The site on erythropoietin posed a problem of mixed chemistry. Its lysines and arginines made it rich in positive charge, yet among them lay aromatic and aliphatic side chains, neutral polar groups and a helical glycine. A binder had to complement the charges while fitting closely against the uncharged surface between them.

Erythropoietin target sequence: APPRLICDSRVLERYLLEAKEAENITTGCAEHCSLNENITVPDTKVNFYAWKRMEVGQQAVEVWQGLALLSEAVLRGQALLVNSSQPWEPLQLHVDKAVSGLRSLTTLLRALGAQKEAISPPDAASAAPLRTITADTFRKLFRVYSNFLRGKLKLYTGEACRTGDR

Starting minibinder, 71 residues: GVKEKIEELQEVPEFGSWIEDDDTPQDLVDTLEFLLHEFKGDESLKEARKIAREAIRELKKEVKKEEEEAQ

Computed backbone of the complex, before any changes:
């Protein structure tokens, strides 16, 4: 059977490159890259061995919750730029790309089946509350995006793609 | 010391993007172990991986000391 698109490592690599480029262009951008507020974002840290012991369904819940929160955060950042009196075009471009990328990743993750598990199970093994941190700059927002992709999302899709029928 | 190793790793783009100024010793252990798995076998990062392994060893001593002081 043909593999799902998210299981092709090149798909995720493209989003990783975009997120990293966004982080890079914001490294030297002081006041213009401030969010001027604290935006809640998912904690991206991973204890690798604890993650490996989690069942795939538990990984999916954590990934979906993180993806949803990150998507909301990037949309909030986009809205703040729309209201800015002096927008910086490279920042607007990269925020637009991140919004589009997260939307696409959400669609690909639904195709993998994780969305139903994250949304539907009111009686799923009680997920621990999602751990969160804050971002007050676009650089941090893009760093969180990049690290979410490199960490939890990559680990989850790798496991889900191995245990699912290909 | 371990502080100097962490500062050196912060200069390596593949590692530095994960290291935050307010990371605890346990946060740093988690981060560096994850990165060692991510970059397993990457020859361009051989020196960074060596420094990371050494830093993990020292950081785990700090985690153990902190756990003892909490009791």
């Amino acid at each position: 059977a043909p593999p799902r698109l998210i299981c092709d490592s090149r798909v995720l690599e493209r989003y990783l490159l975009e997120a990293k480029e966004a982080e890079n262009i914001t490294t030297g951008c002081a006041e213009h890259c401030s969010l001027n507020e604290n935006i809640t974002v998912p904690d991206t840290k991973v204890n690798f061995y604890a993650w490996k012991r989690m069942e795939v369904g538990q990984q999916a819940v954590e990934v979906w919750q993180g993806l949803a929160l990150l998507s909301e955060a990037v949309l909030r950042g986009q809205a703040l730029l729309v209201n800015s009196s002096q927008p910086w075009e490279p920042l607007q471009l990269h925020v637009d790309k991140a919004v589009s990328g997260l939307r696409s990743l959400t669609t690909l993750l639904r195709a993998l089946g994780a969305q139903k598990e994250a949304i539907s199970p009111p009686d799923a093994a009680s997920a621990a509350p999602l751990r969160t941190i804050t971002a007050d700059t676009f650089r941090k927002l893009f760093r969180v995006y990049s690290n979410f992709l490199r960490g939890k999302l990559k680990l989850y899709t790798g496991e889900a793609c191995r245990t699912g029928d290909r | 010391g371990v502080k100097e190793k962490i500062e050196e790793l912060q200069e390596v783009p593949e590692f530095g993007s994960w290291i935050e100024d307010d990371d605890t010793p346990q946060d740093l252990v988690d981060t560096l172990e994850f990165l060692l798995h991510e970059f397993k076998g990457d020859e361009s990062l051989k020196e960074a991986r060596k420094i990371a392994r050494e830093a993990i060893r020292e950081l785990k001593k700090e985690v153990k000391k902190e756990e003892e002081e909490a009791q």

All structures and outcomes here were computed rather than measured, so every effect on binding should be read as a prediction.

The target presented a loop from T44 to N47, followed by helical F48 and Y49, and a helical face carrying K140, R143, N147, R150, G151, K154 and L155. In the starting model, binder helix 2 met that face through G16, S17 and W18, and the loop after it offered E20 and D23 to basic target residues. Binder helix 3 supplied D30, T31, E33, F34, H37 and E38. Each mutant was made from and compared with the reference, meaning the best design up to that point, which was initially the starting sequence.

W18Q+H37W was disfavored by the calculation. In the reference, binder W18 lay against target T44, N147, R150 and G151 and made a backbone hydrogen bond to K45. Binder H37 rested on target F48 and Y49 and hydrogen-bonded to the latter. The mutant could not be placed reliably on the target. Removing a broad ring at one position or adding bulk at the other might have been responsible, but the pair did not separate those effects.

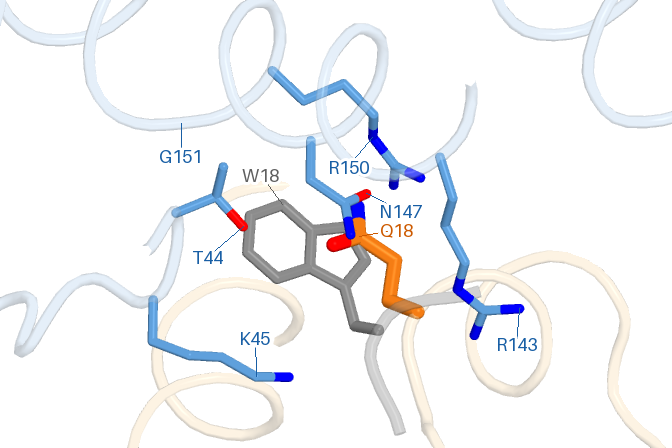
Binder swap W18Q, with the old side chain in gray, the new one in orange, and target T44, K45, R143, N147, R150 and G151 in blue. Here and below, any dashes link polar atoms that lie close in one sampled model; the text follows the consensus of the predictions, so the two can differ.

The calculation disfavored F34W. This phenylalanine on binder helix 3 had covered target G151 and L155, where the absence of a side chain on glycine can let a ring approach the helix closely. No dependable binding geometry emerged with tryptophan, so a poor fit of the larger ring remained an inference.

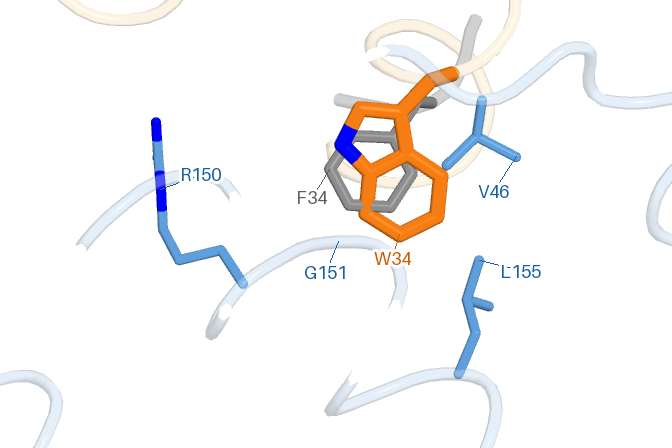
Binder swap F34W beside target V46, R150, G151 and L155.

W18E was strongly disfavored. The swap replaced the indole lying across target T44, N147, R150 and G151 with a smaller, charged side chain, and the model gave no trustworthy arrangement of the complex. Although target R150 was close by, its charge apparently could not compensate for the lost packing surface.

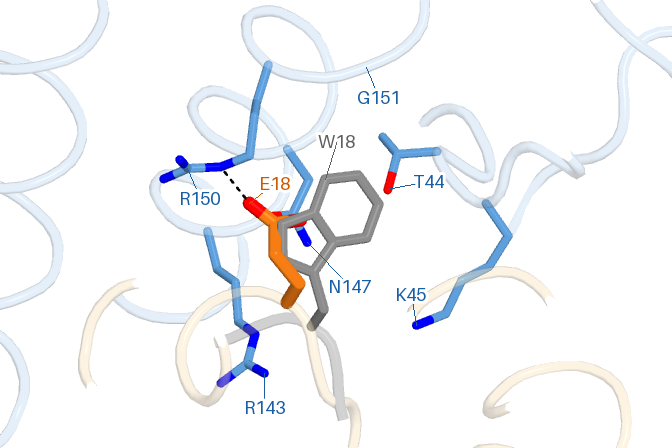
Binder swap W18E among target T44, K45, R143, N147, R150 and G151.

D30N left the prediction essentially unchanged and was not kept. On binder helix 3, D30 had both touched target N47 and hydrogen-bonded to it, whereas N30 only touched it. Elsewhere, binder F34 gained contact with target F48, while the hydrogen bonds from the binder's G16 backbone to target R143 and from binder H37 to target Y49 disappeared. Negative charge at position 30 therefore seemed dispensable.

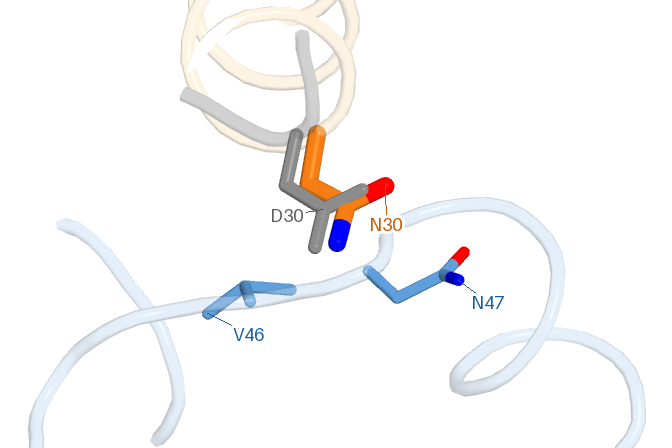
Binder swap D30N next to target V46 and N47.

For S17D+W18Y, the calculation was strongly unfavorable. Binder S17 had tied helix 2 to the target through backbone hydrogen bonds to R143 and N147 and a further hydrogen bond to R150. The mutant added a charge there while shrinking the neighboring aromatic ring. Its placement was too uncertain to yield contacts, and this result alone could not assign the loss to either swap.

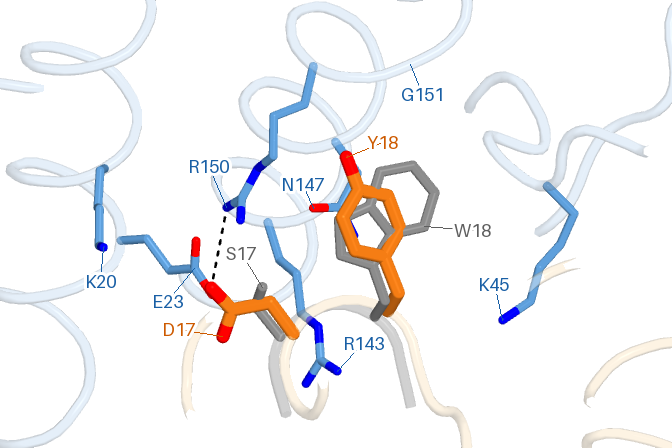
Binder swaps S17D+W18Y with target K20, E23, K45, R143, N147, R150 and G151.

G16A+S17D was favored by the calculation and became the reference. Binder D17 retained the backbone hydrogen bonds to target R143 and N147, formed salt bridges with target K20 and R150, and lay against R150. It also came near the like charge of target E23. Binder A16 kept the backbone bond that glycine had made to target R143. The new ion pairs plausibly outweighed the repulsion, and alanine may have steadied helix 2, but neither swap was tested alone.

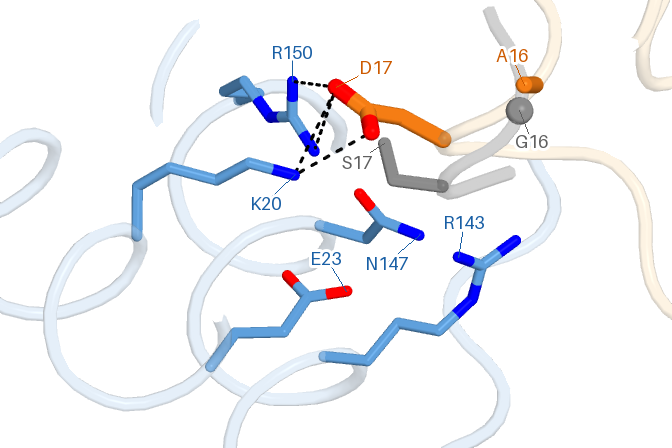
Binder swaps G16A+S17D facing target K20, E23, R143, N147 and R150.

The calculation favored Q10M, which joined A16 and D17 in the reference. Position 10 lay on binder helix 1, and neither glutamine nor methionine made a persistent contact with the target. The contacts did not explain the gain, although an effect on the binder's own fold was possible.

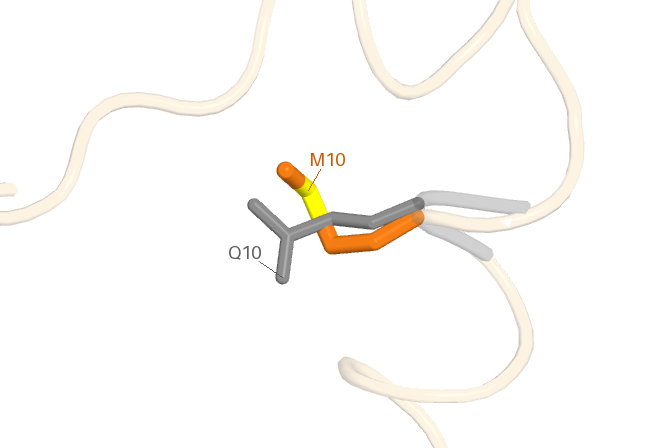
Binder swap Q10M, with no target residue near enough to be drawn.

W18Y was heavily disfavored. Tyrosine preserved aromatic character, but the packing against target T44, N147, R150 and G151 gave way to a complex that could not be modeled with confidence. The site appeared to need the size and shape of the fused indole rings. Since this reference already carried D17, the result also suggested that tyrosine had been the liability in S17D+W18Y.

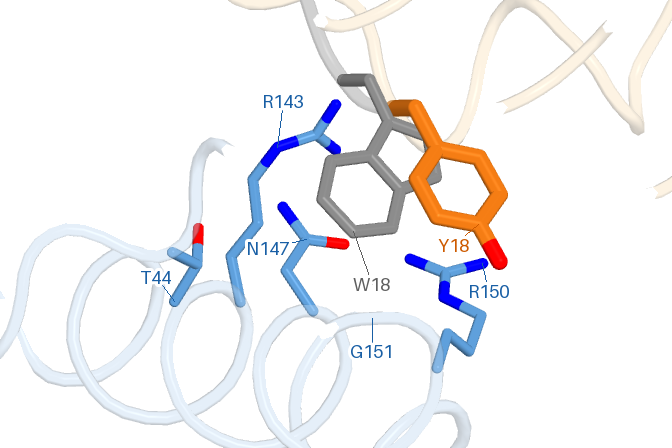
Binder swap W18Y against target T44, R143, N147, R150 and G151.

With E20Q, the mutant was strongly disfavored. From the binder loop, E20 had formed salt bridges with target K140 and R143, whereas the neutral amide only grazed target K45, I133 and K140. Binder D17 picked up a salt bridge to target R143 but stopped resting on R150, and the backbone bonds from binder A16 to target R143 and from binder W18 to target K45 were lost. Because glutamine is nearly the size of glutamate, the missing charge was the likely cause.

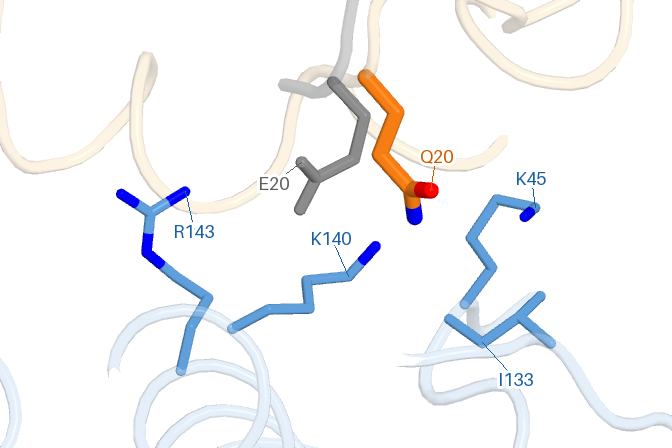
Binder swap E20Q near target K45, I133, K140 and R143.

E20D was disfavored by the calculation. The shorter acid still paired with target R143 but exchanged K140 for K45. Binder W18 lost contact with target T44, and binder E33 with target Y49, although binder D17 no longer sat close to target E23. The penalty was milder than with glutamine, suggesting that charge mattered most here and that the reach of glutamate added to it.

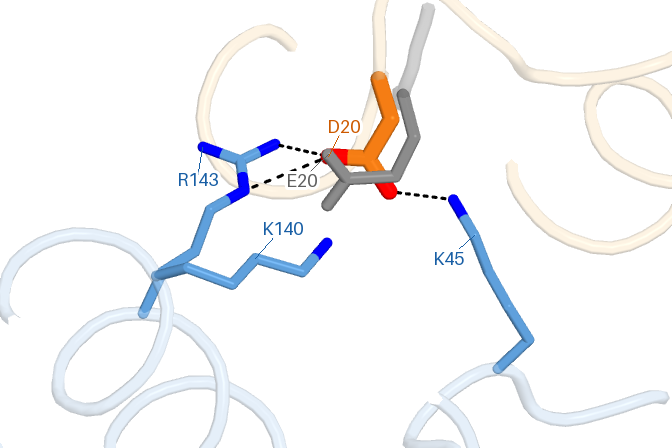
Binder swap E20D with target K45, K140 and R143.

The calculation strongly disfavored W18Q as a single swap. Binder Q18 kept the backbone bond to target K45, still touched R150 and formed a hydrogen bond to N147, but it lacked the indole's packing against T44, N147 and G151. Next door, binder D17 lost its backbone bond to target N147 and its packing against R150. New salt bridges, from binder D17 to target R143 and from binder E38 to target R150, did not rescue the mutant. Added polar contacts seemed a poor substitute for a well-fitted ring.

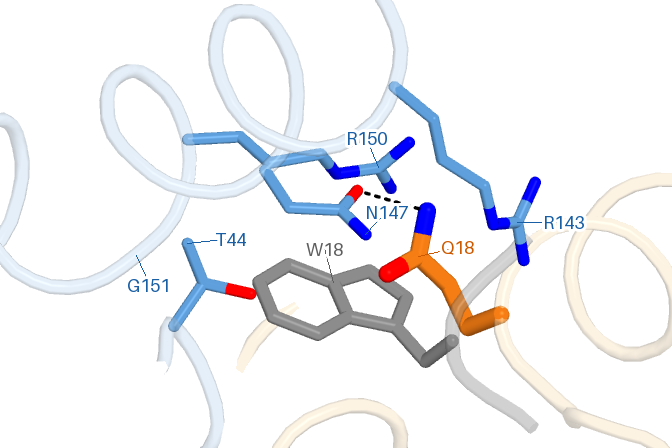
Binder swap W18Q alongside target T44, R143, N147, R150 and G151.

D17Y was disfavored by a wide margin. It removed the carboxylate that had bridged target K20 and R150 and put a bulky ring where the binder backbone approached R143 and N147. The model settled on no reliable placement, leaving lost charge and crowding as plausible but unseparated causes.

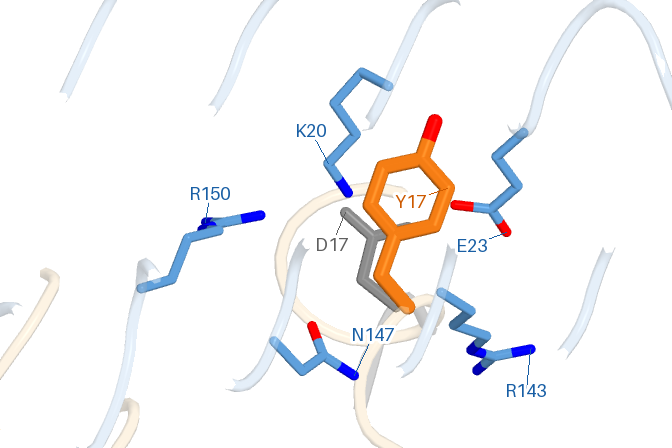
Binder swap D17Y amid target K20, E23, R143, N147 and R150.

F34W, made this time in the reference carrying M10, A16 and D17, was strongly disfavored. Here binder F34 had nestled against target V46, G151 and L155. Tryptophan kept L155 and reached F48 but gave up V46 and G151, while binder W18 lost its own contacts with target T44 and G151. Since the rings at 18 and 34 had met at the same target glycine, enlarging one probably disturbed the seating of both.

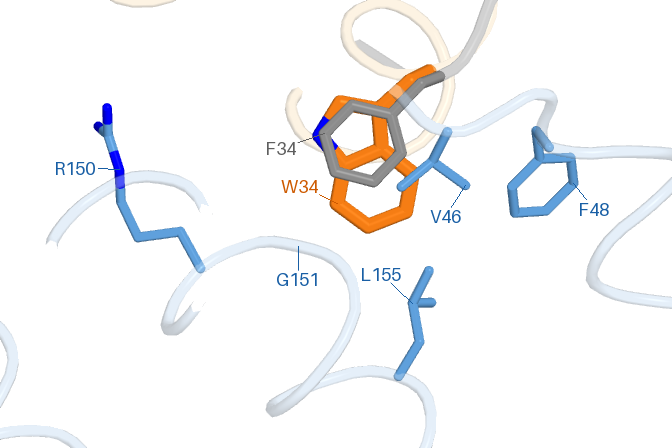
Binder swap F34W with target V46, F48, R150, G151 and L155.

The calculation weighed heavily against I19E. In the binder loop, I19 had engaged target R143 through a backbone hydrogen bond. Glutamate kept that bond and added a salt bridge to the same arginine, but the binder shifted on the target. Binder E20 gained hydrogen bonds to target T44 and N147, while binder A16 and D17 lost their backbone bonds to the target helix. Isoleucine may have supported the local shape that aligned those backbone groups.

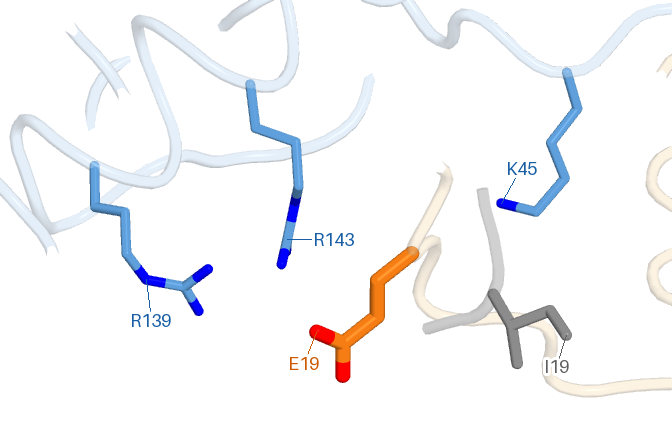
Binder swap I19E near target K45, R139 and R143.

W18S was strongly disfavored by the calculation. Serine preserved only the backbone hydrogen bond to target K45, with none of the packing against T44, N147, R150 or G151. Among other rearrangements, binder D17 gained a backbone bond to target R150 but lost its packing there and its backbone bond to N147. As with glutamine, the pattern suggested that the indole both covered the target surface and helped position its neighbor.

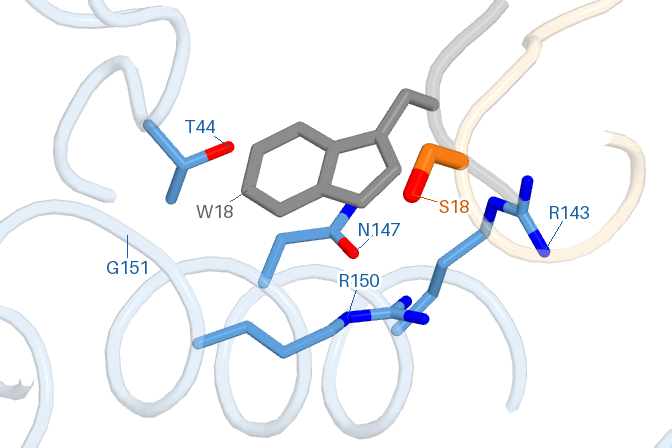
Binder swap W18S beside target T44, R143, N147, R150 and G151.

D17E proved strongly disfavored. Glutamate still formed salt bridges with target K20 and R150, kept the backbone bond to R143 and avoided E23. However, it lost the backbone bond to target N147 and the close fit against R150. Binder W18 also came away from target T44 and G151, and binder F34 from target V46. With charge unchanged, the extra methylene was the likely problem, perhaps preserving the ion pairs at the expense of the surrounding fit.

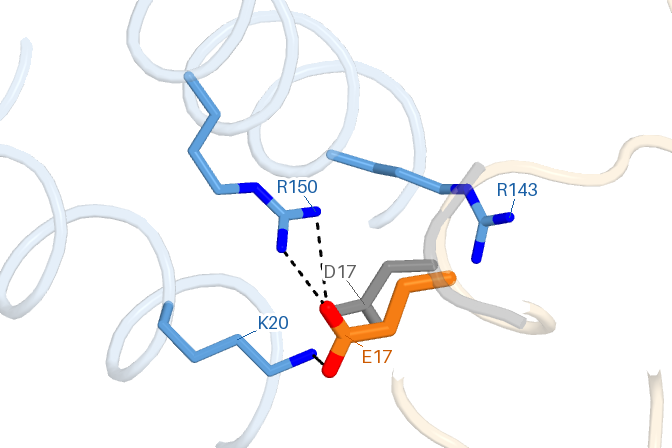
Binder swap D17E facing target K20, R143 and R150.

Repeated in the current reference, W18E was heavily disfavored. As in the starting background, replacing the ring that covered target T44, N147, R150 and G151 left no credible model of the complex. The swaps accumulated at binder positions 10, 16 and 17 had not made the tryptophan dispensable.

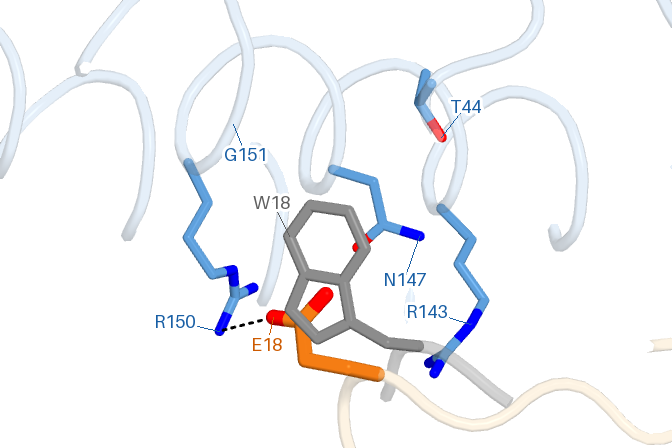
Binder swap W18E with target T44, R143, N147, R150 and G151.

The calculation strongly disfavored W18E+T31V. Besides losing the indole, this mutant lacked the hydroxyl of T31, a residue on binder helix 3 that had hydrogen-bonded to target K45. Its position on the target was unresolved. W18E alone had already carried a large penalty, so little could be learned about the valine.

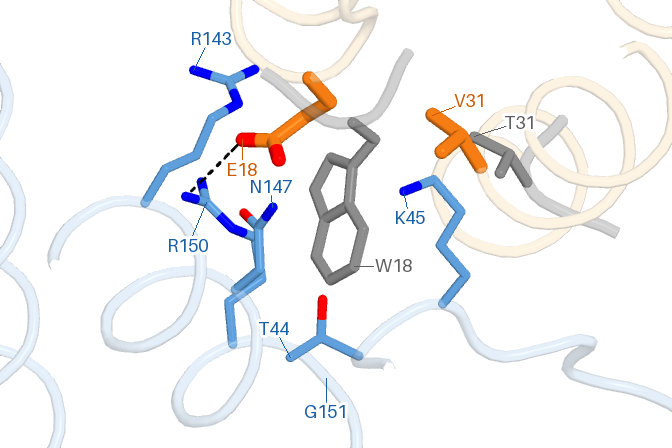
Binder swaps W18E+T31V among target T44, K45, R143, N147, R150 and G151.

D30H was favored by the calculation and became the reference. Like aspartate, histidine on binder helix 3 lay against target N47 and hydrogen-bonded to it. Target K45 meanwhile lost its hydrogen bonds with binder T31 and with the backbone of binder W18, so the contacts offered no clear account of the gain. Simply removing the charge with D30N had made no appreciable difference, which hinted that the imidazole's shape, or its ability to keep the N47 bond without a negative charge, was useful.

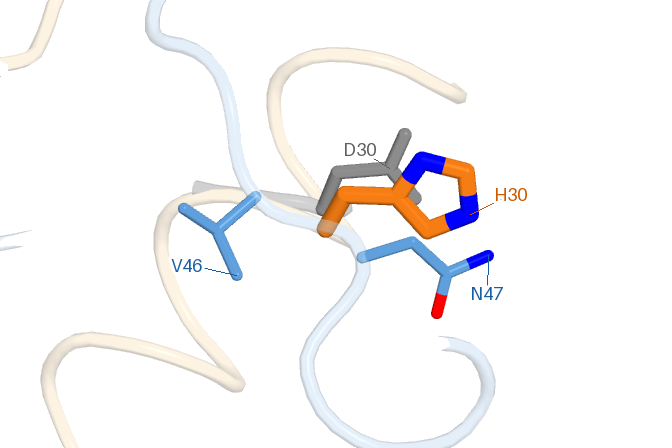
Binder swap D30H next to target V46 and N47.

The best design overall was Q10M+G16A+S17D+D30H. The calculation favored it strongly over the starting minibinder, and its interface was predicted with confidence.

Final sequence: GVKEKIEELMEVPEFADWIEDDDTPQDLVHTLEFLLHEFKGDESLKEARKIAREAIRELKKEVKKEEEEAQ

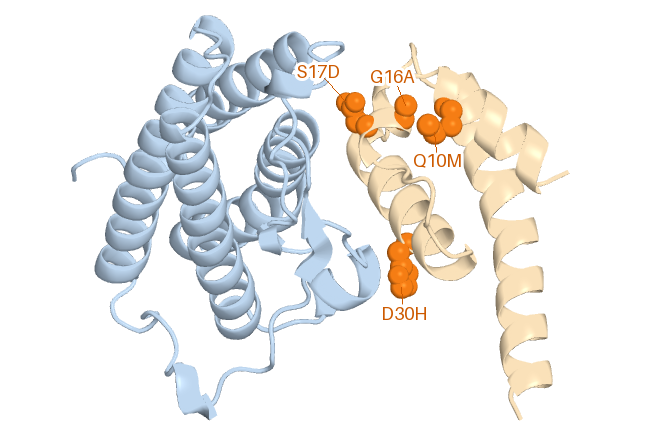
The whole final complex, with the target in pale blue, the binder in pale orange and the side chains changed by Q10M+G16A+S17D+D30H as orange spheres.

Taken together, the predictions favored a closely fitted aromatic center flanked by precisely placed acids. At the center, binder position 18 needed tryptophan over target T44, N147, R150 and G151, and position 34 preferred phenylalanine, which in the final model touched target V46, F48, G151 and L155. Beside them, the preferred acids were a short aspartate at binder position 17, for target K20 and R150, and a longer glutamate at binder position 20, for target K140 and R143. Isoleucine was preferred to glutamate at binder position 19, and histidine was the best residue tried at position 30, opposite target N47. Binder A16 was favored only in company with D17, and M10 without any steady target contact.

The final model also paired binder D23 and E38 with target K45 and K154, respectively, and set binder D27, E33 and H37 against target K45, Y49 and F48, though no single swap tested these positions. The predictions argued against replacing binder W18 with smaller residues, enlarging F34, neutralizing or resizing the acids at 17 and 20, and gaining a salt bridge at the cost of the backbone hydrogen bonds between binder helix 2 and target R143 and N147.